# Changes to a nanobody against an Amycolatopsis helix-turn-helix protein

The nanobody covered a largely helical, hydrophobic surface, bordered by loops, on a helix-turn-helix domain-containing protein from Amycolatopsis. All structures and binding outcomes were computed, not measured.

Target: MSYTEFCDAGSSVFLTIRQTAWLLGVSESRVSWAIRVGLLRAVRRRSRVAIPVADVQRVLAGGDVR

Starting nanobody: EVQLVESGGGVVQPGGSLRLSCVASRIEFISHTMAWYRQTPGNQRDWLATITSNGFALYADSVKGRFTVSRDNAKNTVYLQMNSLRPEDTALYYCRDLNYLYWGQGTLVTVSS

Predicted structure:
């Protein structure tokens, strides 16, 4: 799945750990930490961890994963 | 040292458009995720848009469809195209390097009739 195809499909739904790290400007391990401590929700979709776009938007708006 | 310099702010009537620019001084810009925020006096900074190094953009619901973030990696510049401006868009606009958590000094946008 290309980045562009995922962006179209996930514009209102979900992001991967890698995409979340890109959007937040942090490492993937920092995203995993944020999931573990409850700053980001994670659900399993098609054998992958998926993070709701709304959670990423919330972190960008005022949350801190750093 | 990283320096971010915003420009393009000014006074515009409701319904108007402005394009903001943010020039970064570091060569690593091409690999960084950049964002735009705005702030009114007495309030916290509001996130508006984020753009990744490869051009993927995410927007706050309040500006989706009116604002477009873009980047020109050859010029180390990120842009915010603001259309259909409203008086509530009046604010100090900042760019931010999300990889280094650095802020610019801001550029003022005033939307008034």
């Amino acid at each position: 799945m290309s980045y562009t195809e995922f962006c179209d499909a996930g514009s209102s739904v979900f992001l991967t750990i890698r995409q979340t790290a890109w959007l937040l400007g942090v490492s993937e391990s920092r995203v995993s930490w944020a999931i573990r401590v409850g700053l980001l929700r994670a659900v399993r979709r098609r054998s992958r961890v998926a993070i709701p776009v709304a959670d990423v938007q919330r972190v960008l708006a005022g949350g801190d994963v750093r | 040292e990283v320096q971010l310099v915003e420009s393009g702010g000014g006074v515009v009537q409701p319904g108007g458009s402005l394009r903001l620019s943010c020039v970064a001084s570091r060569i690593e810009f091409i690999s960084h995720t950049m964002a735009w925020y705005r702030q009114t006096p007495g309030n916290q900074r509001d996130w508006l848009a984020t753009i990744t190094s490869n051009g993927f953009a995410l927007y706050a619901d309040s500006v989706k469809g009116r604002f477009t973030v873009s980047r020109d990696n050859a010029k180390n510049t990120v842009y915010l195209q603001m259309n259909s401006l409203r008086p509530e868009d009046t604010a100090l606009y900042y760019c931010r390097d999300l990889n280094y958590l650095y802020w610019g000094q801001g550029t003022l946008v005033t939307v008034s009739s």

Numbering is sequential along each chain, not by an antibody scheme. Initially, the binder's CDR1 and CDR2 loops met target W22 and L23, its framework lay against target Q57, L60 and A61, and CDR3 reached target L24, G25 and R66. Each trial changed the parent, meaning the best binder so far.

1. F56→V changed a CDR2 residue that lay against target Y3, C7 and L23. Predicted affinity was lower, and the parent was kept. The variant could not be placed reliably on the target; valine may have been too short to reach this patch.

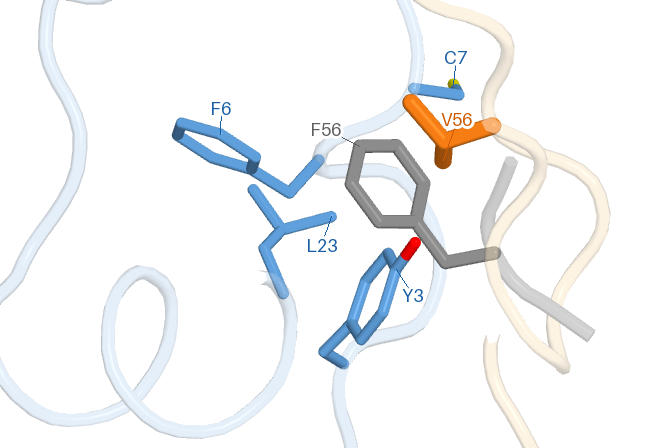
F56→V, with the old side chain gray, the new one orange, and target Y3, F6, C7 and L23 blue. In every panel, a dashed line is a polar contact in that particular model; a bond that most other predictions lack is treated as absent in the text.

2. T33→Y replaced a CDR1 threonine that touched target W22 and L23 and hydrogen-bonded to the W22 backbone. The change was predicted to destabilize the complex and was dropped. No dependable binding arrangement emerged, perhaps because tyrosine was too long to reproduce that close hydrogen bond.

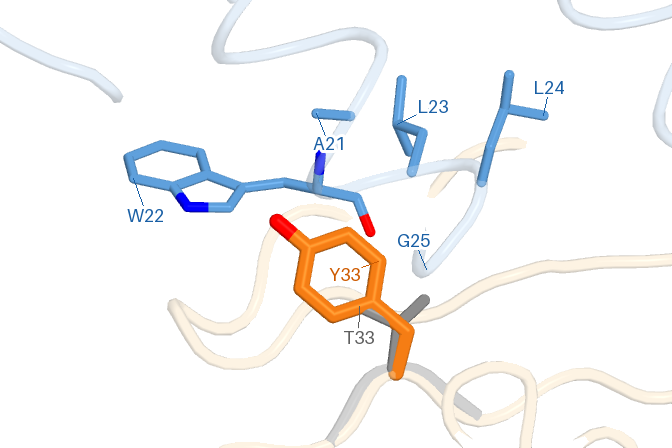
T33→Y, overlaid on the parent's pose, with target W22 and L23.

3. S53→P altered a CDR2 residue without lasting target contact. The modelled interface improved, and the variant became the parent. Proline made no steady contact either, but neighbouring binder N54 now met target W22. The ring may have restrained the loop in a suitable shape.

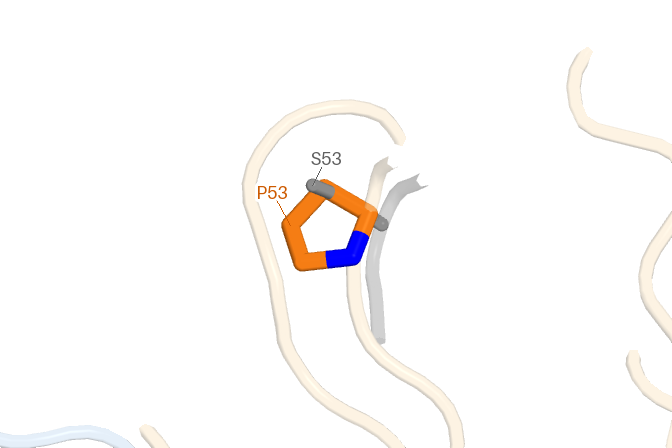
S53→P, with no target residue near enough to draw.

4. L98→I changed a CDR3 residue whose backbone hydrogen-bonded to target R66. The variant ranked lower and was set aside. Isoleucine kept that bond and also touched target L24, so the contacts did not explain the result.

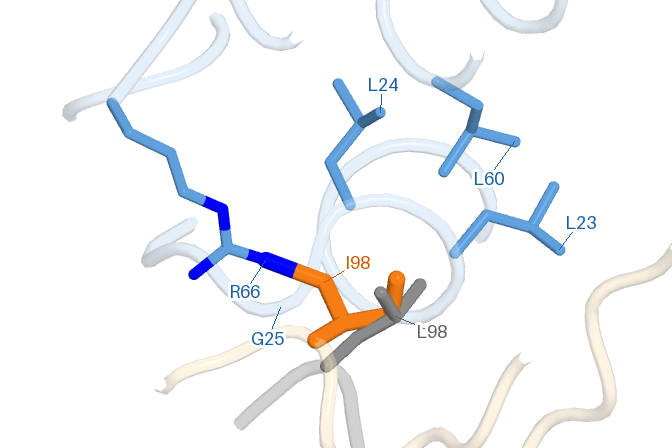
L98→I beside target L24, L60 and R66.

5. E28→T removed a charge from a CDR1 position that did not consistently reach the target. Predicted affinity was essentially unchanged, and the parent stayed. Threonine was equally uninvolved. The bond from binder L98 to target R66 disappeared, suggesting that it contributed little.

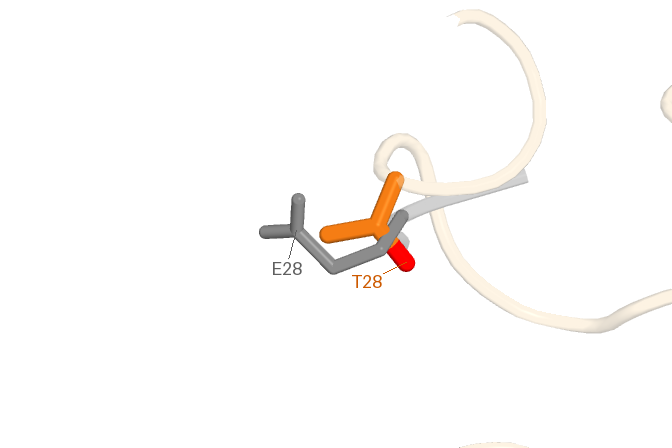
E28→T, with no target residue within drawing distance.

6. L98→N and L101→I changed CDR3 residues that met target R66, through a backbone hydrogen bond and packing respectively. The pair was predicted to be damaging and was discarded. Both contacts survived, and binder N98 added a hydrogen bond to the target L23 backbone, which possibly failed to repay the cost of removing water from an amide.

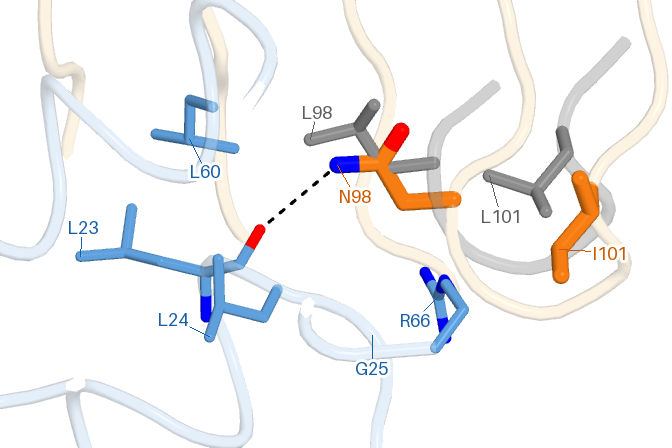
L98→N and L101→I near target L23, L24 and R66.

7. T52→L enlarged a CDR2 side chain resting on target W22 and L23. Predicted affinity was far lower, so the parent was retained. The complex had no reliable geometry, consistent with too little room for leucine.

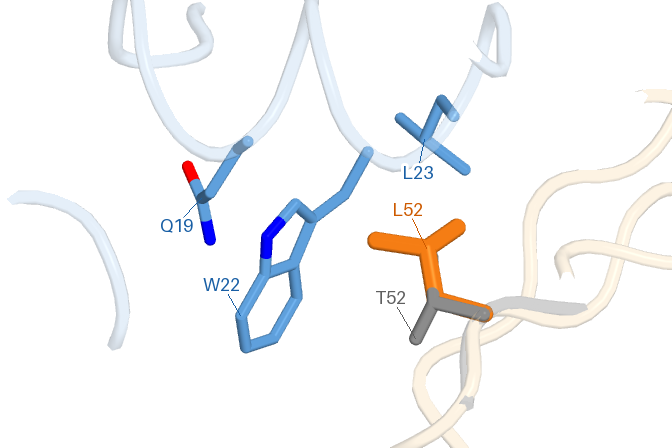
T52→L, superimposed on the parent's pose, with target Q19, W22 and L23.

8. T52→A and F56→L shrank the residue against target W22 and L23 and the one then touching target C7, L15 and L23. Together they were predicted to stabilize the complex greatly, and both were carried forward. Binder A52 touched target W22, while binder L56 met target Q19 and L23. Smaller nonpolar groups may have let CDR2 settle closer, although neither change was tested alone.

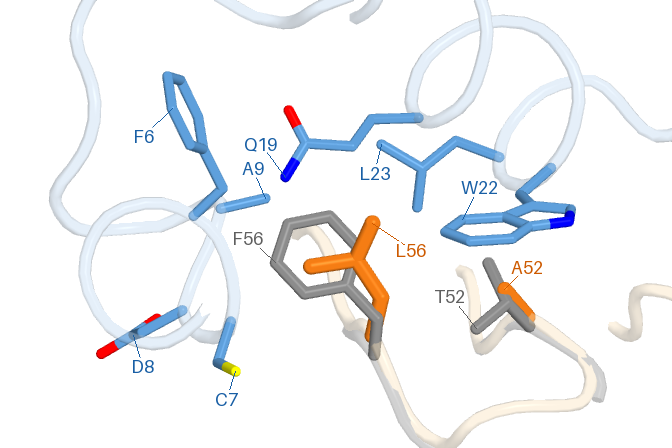
T52→A and F56→L with target C7, Q19, W22 and L23.

9. A57→T changed a CDR2 residue that only grazed target L23. It was predicted to be advantageous and entered the parent. Binder T57 formed backbone-to-backbone hydrogen bonds with target C7 and A9, and its hydroxyl bonded to the C7 backbone. Binder G55 also paired with the target C7 backbone, while binder I51 and Y59 met target F6 and D8, respectively. This strand-like pairing probably secured the target's N-terminal loop.

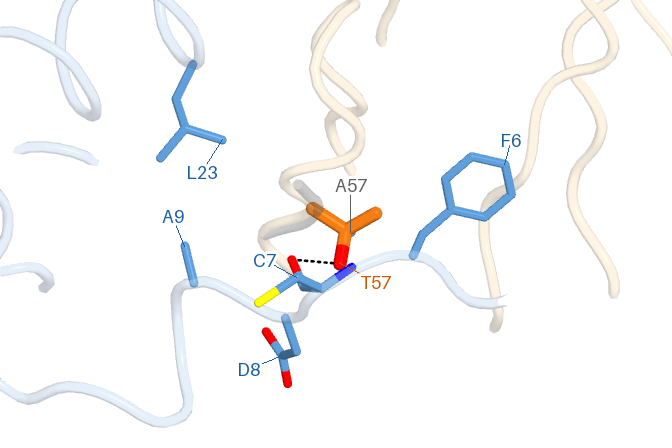
A57→T alongside target F6, C7, D8 and A9.

10. L58→G removed a CDR2 side chain nestled among target A9, L23, V56 and Q57. The variant ranked far lower and was rejected. Its position on the target was uncertain; glycine presumably left a hydrophobic hollow unfilled and loosened the backbone.

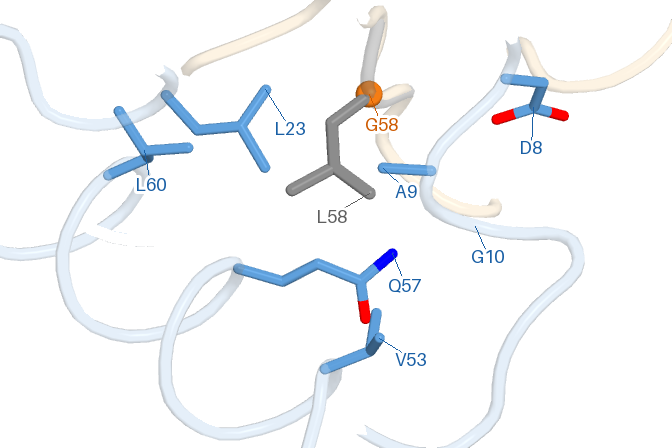
L58→G, laid onto the parent's pose, with target A9, L23 and Q57.

11. L56→K and L58→V changed leucines that shared target A9 and L23, the former also touching target C7 and Q19, the latter target V56 and Q57. Predicted affinity was much lower, and neither was kept. No convincing placement was found. A charge in nonpolar surroundings, valine's shorter reach, or both could have been responsible.

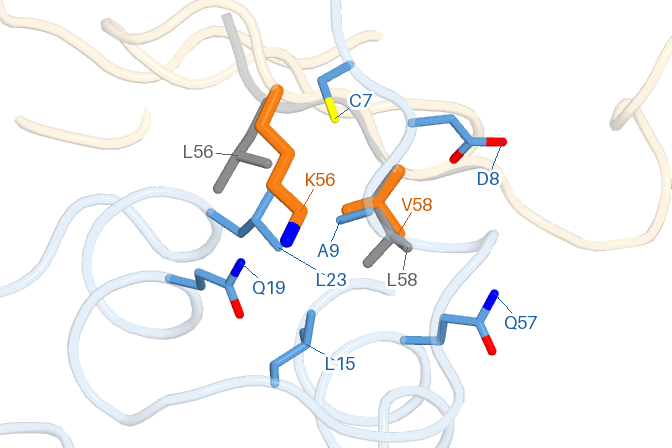
L56→K and L58→V, overlaid on the parent's pose, with target A9, Q19, L23 and Q57.

12. N54→W replaced a CDR2 residue leaning on target W22. It was predicted to be severely damaging and was not adopted. The variant had no well-defined binding mode, suggesting that the bulky indole crowded the target tryptophan or distorted the binder's turn.

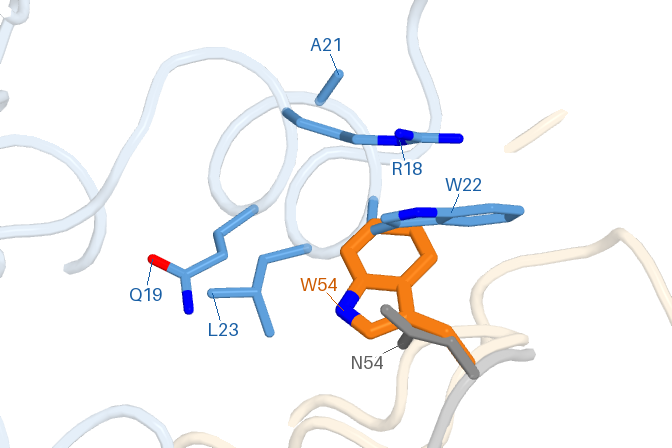
N54→W, superimposed on the parent's pose, near target R18, Q19 and W22.

13. A52→P and T57→I altered the alanine against target W22 and the threonine bonded to target C7 and A9. The modelled interface deteriorated sharply, leaving the parent in place. Binder P52 touched target W22 and L23, but I57 held no steady contact, and binder I51, G55 and L58 lost their contacts with target F6, C7 and A9. Either proline's rigidity or the missing hydroxyl could have undone the pairing.

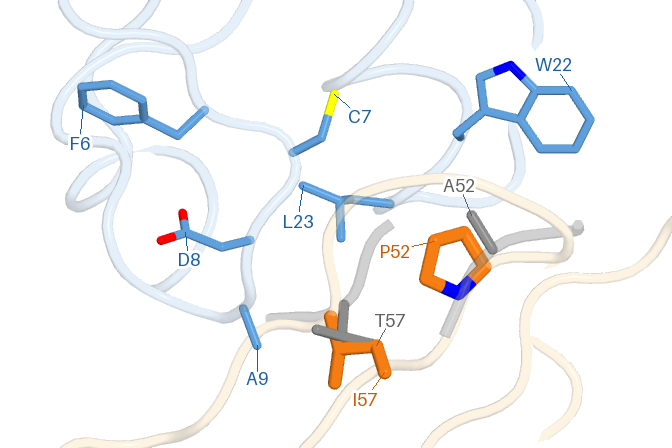
A52→P and T57→I with target C7, A9, W22 and L23.

14. A52→T and L56→F restored the starting residues where alanine touched target W22 and leucine touched target C7, A9, Q19 and L23. The variant ranked far below the parent and was dropped. Binder T52 met target W22 and L23, while F56 reached only L23. The nanobody shifted, separating its I51, P53 and G55 from target F6, W22 and C7. The added bulk probably prevented a close fit.

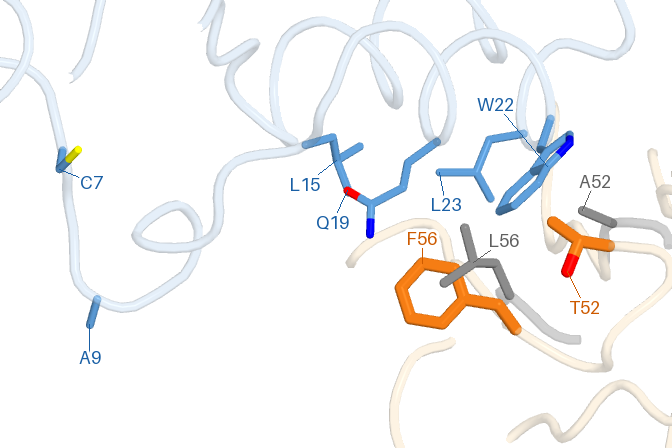
A52→T and L56→F beside target C7, Q19, W22 and L23.

15. T57→Y and Y59→H changed the threonine bonded to target C7 and A9, and a CDR2 tyrosine that touched target D8 and bonded through its backbone to target Q57. The pair was predicted to be tolerated without benefit, so the parent stayed. Both positions kept their backbone bonds, and binder Y57 lay against target C7 and D8. Binder L58 traded target V56 for V53, while binder I51 and G55 lost their contacts. The new aromatic packing may have offset the losses.

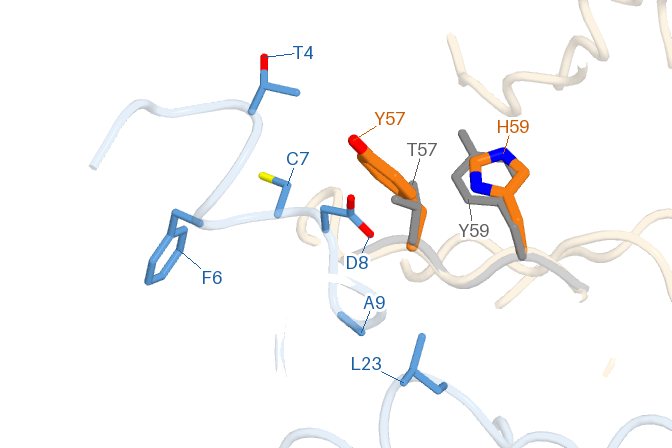
T57→Y and Y59→H near target F6, C7, D8 and A9.

16. A52→F and L56→F placed rings at the position beside target W22 and the one contacting target C7, A9, Q19 and L23. They were predicted to destabilize the complex strongly and were discarded. No trustworthy arrangement resulted, plausibly because both rings could not fit between CDR2 and the target helix.

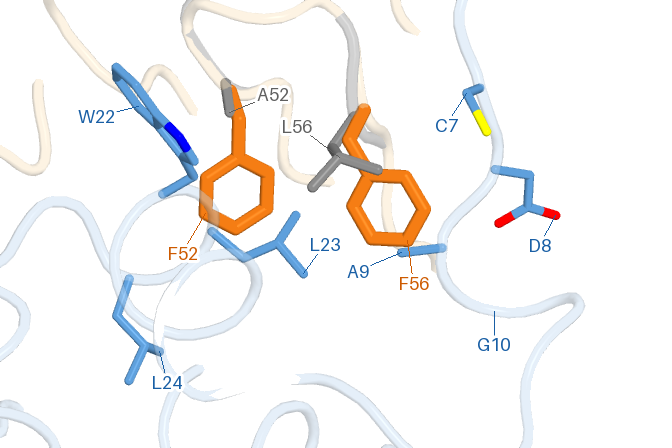
A52→F and L56→F, laid onto the parent's pose, with target C7, A9, W22 and L23.

17. L101→G deleted a CDR3 side chain resting against target R66. The variant ranked about level with the parent, which was retained. Glycine made no lasting contact, implying that packing on this probably flexible arginine mattered little.

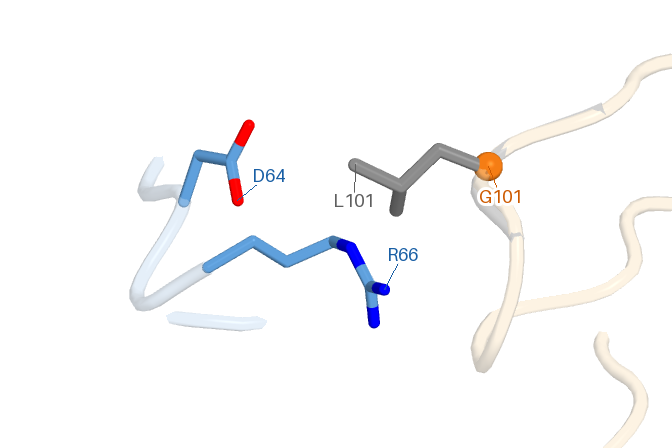
L101→G near target D64 and R66.

18. T33→L replaced the CDR1 residue that bonded to the target W22 backbone and touched target L23. Predicted affinity was far lower, and threonine stayed. The variant could not be positioned with confidence. Leucine is larger and lacks a hydroxyl, so crowding and a lost hydrogen bond were both plausible causes.

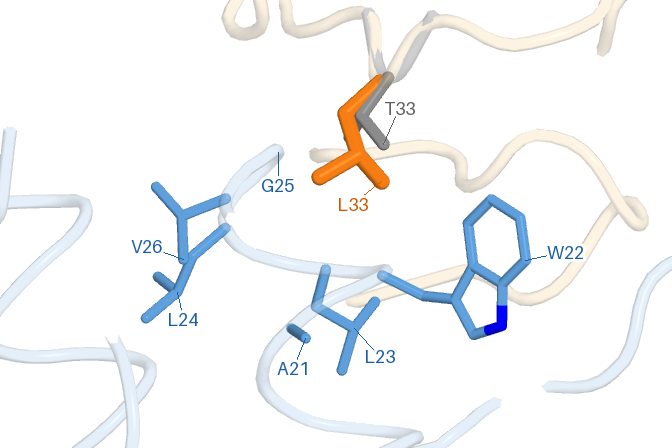
T33→L, overlaid on the parent's pose, with target W22, L23 and G25.

19. L56→F and L58→I changed the leucine against target C7, A9, Q19 and L23 and the one among target A9, L23, V56 and Q57. The modelled interface deteriorated greatly, and the pair was rejected. In a shifted complex, binder F56 met target L15 and L23, and binder I58 met target L23, V53, V56 and Q57. Binder G55 and T57 lost their backbone bonds to target C7, suggesting that side-chain shape mattered as well as hydrophobicity.

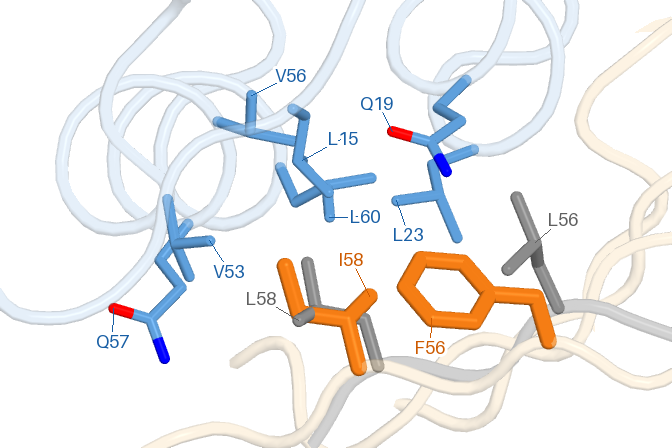
L56→F and L58→I with target L15, L23, V53, V56 and Q57.

The best design arose in trial 9 and carried T52→A, S53→P, F56→L and A57→T. Its predicted affinity was far higher than that of the starting nanobody, and its interface was modelled with confidence.

Final nanobody: EVQLVESGGGVVQPGGSLRLSCVASRIEFISHTMAWYRQTPGNQRDWLATIAPNGLTLYADSVKGRFTVSRDNAKNTVYLQMNSLRPEDTALYYCRDLNYLYWGQGTLVTVSS

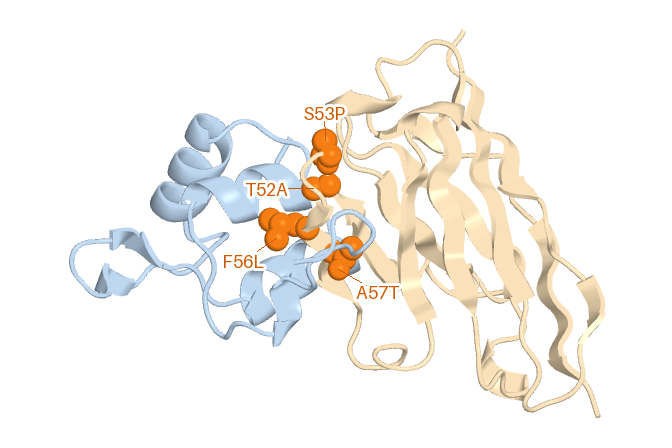
The final complex, with the target pale blue, the binder pale orange, and side chains differing from the start as orange spheres.

Overall, the predictions favored a compact CDR2 that fitted against target W22 and L23 while pairing with the backbone of target C7 and A9. In the binder, this meant a small residue at 52 together with leucine at 56, proline at 53, and leucine filling the hydrophobic site at 58. Threonine was preferred at 33 and suited 57, offering a hydroxyl to the target backbone at each, although tyrosine at 57 was tolerated alongside histidine at 59. Framework contacts, including binder W47 against target L60 and a salt bridge from binder K64 to target D8, completed the interface but were not varied.

Binder positions 28 and 101 appeared permissive, whereas neither variant that replaced L98 matched its parent. The predictions argued against bulk at 33, 52 and 54, valine at 56, loss of the side chain at 58, and combinations that pulled position 57 out of its backbone pairing with the target.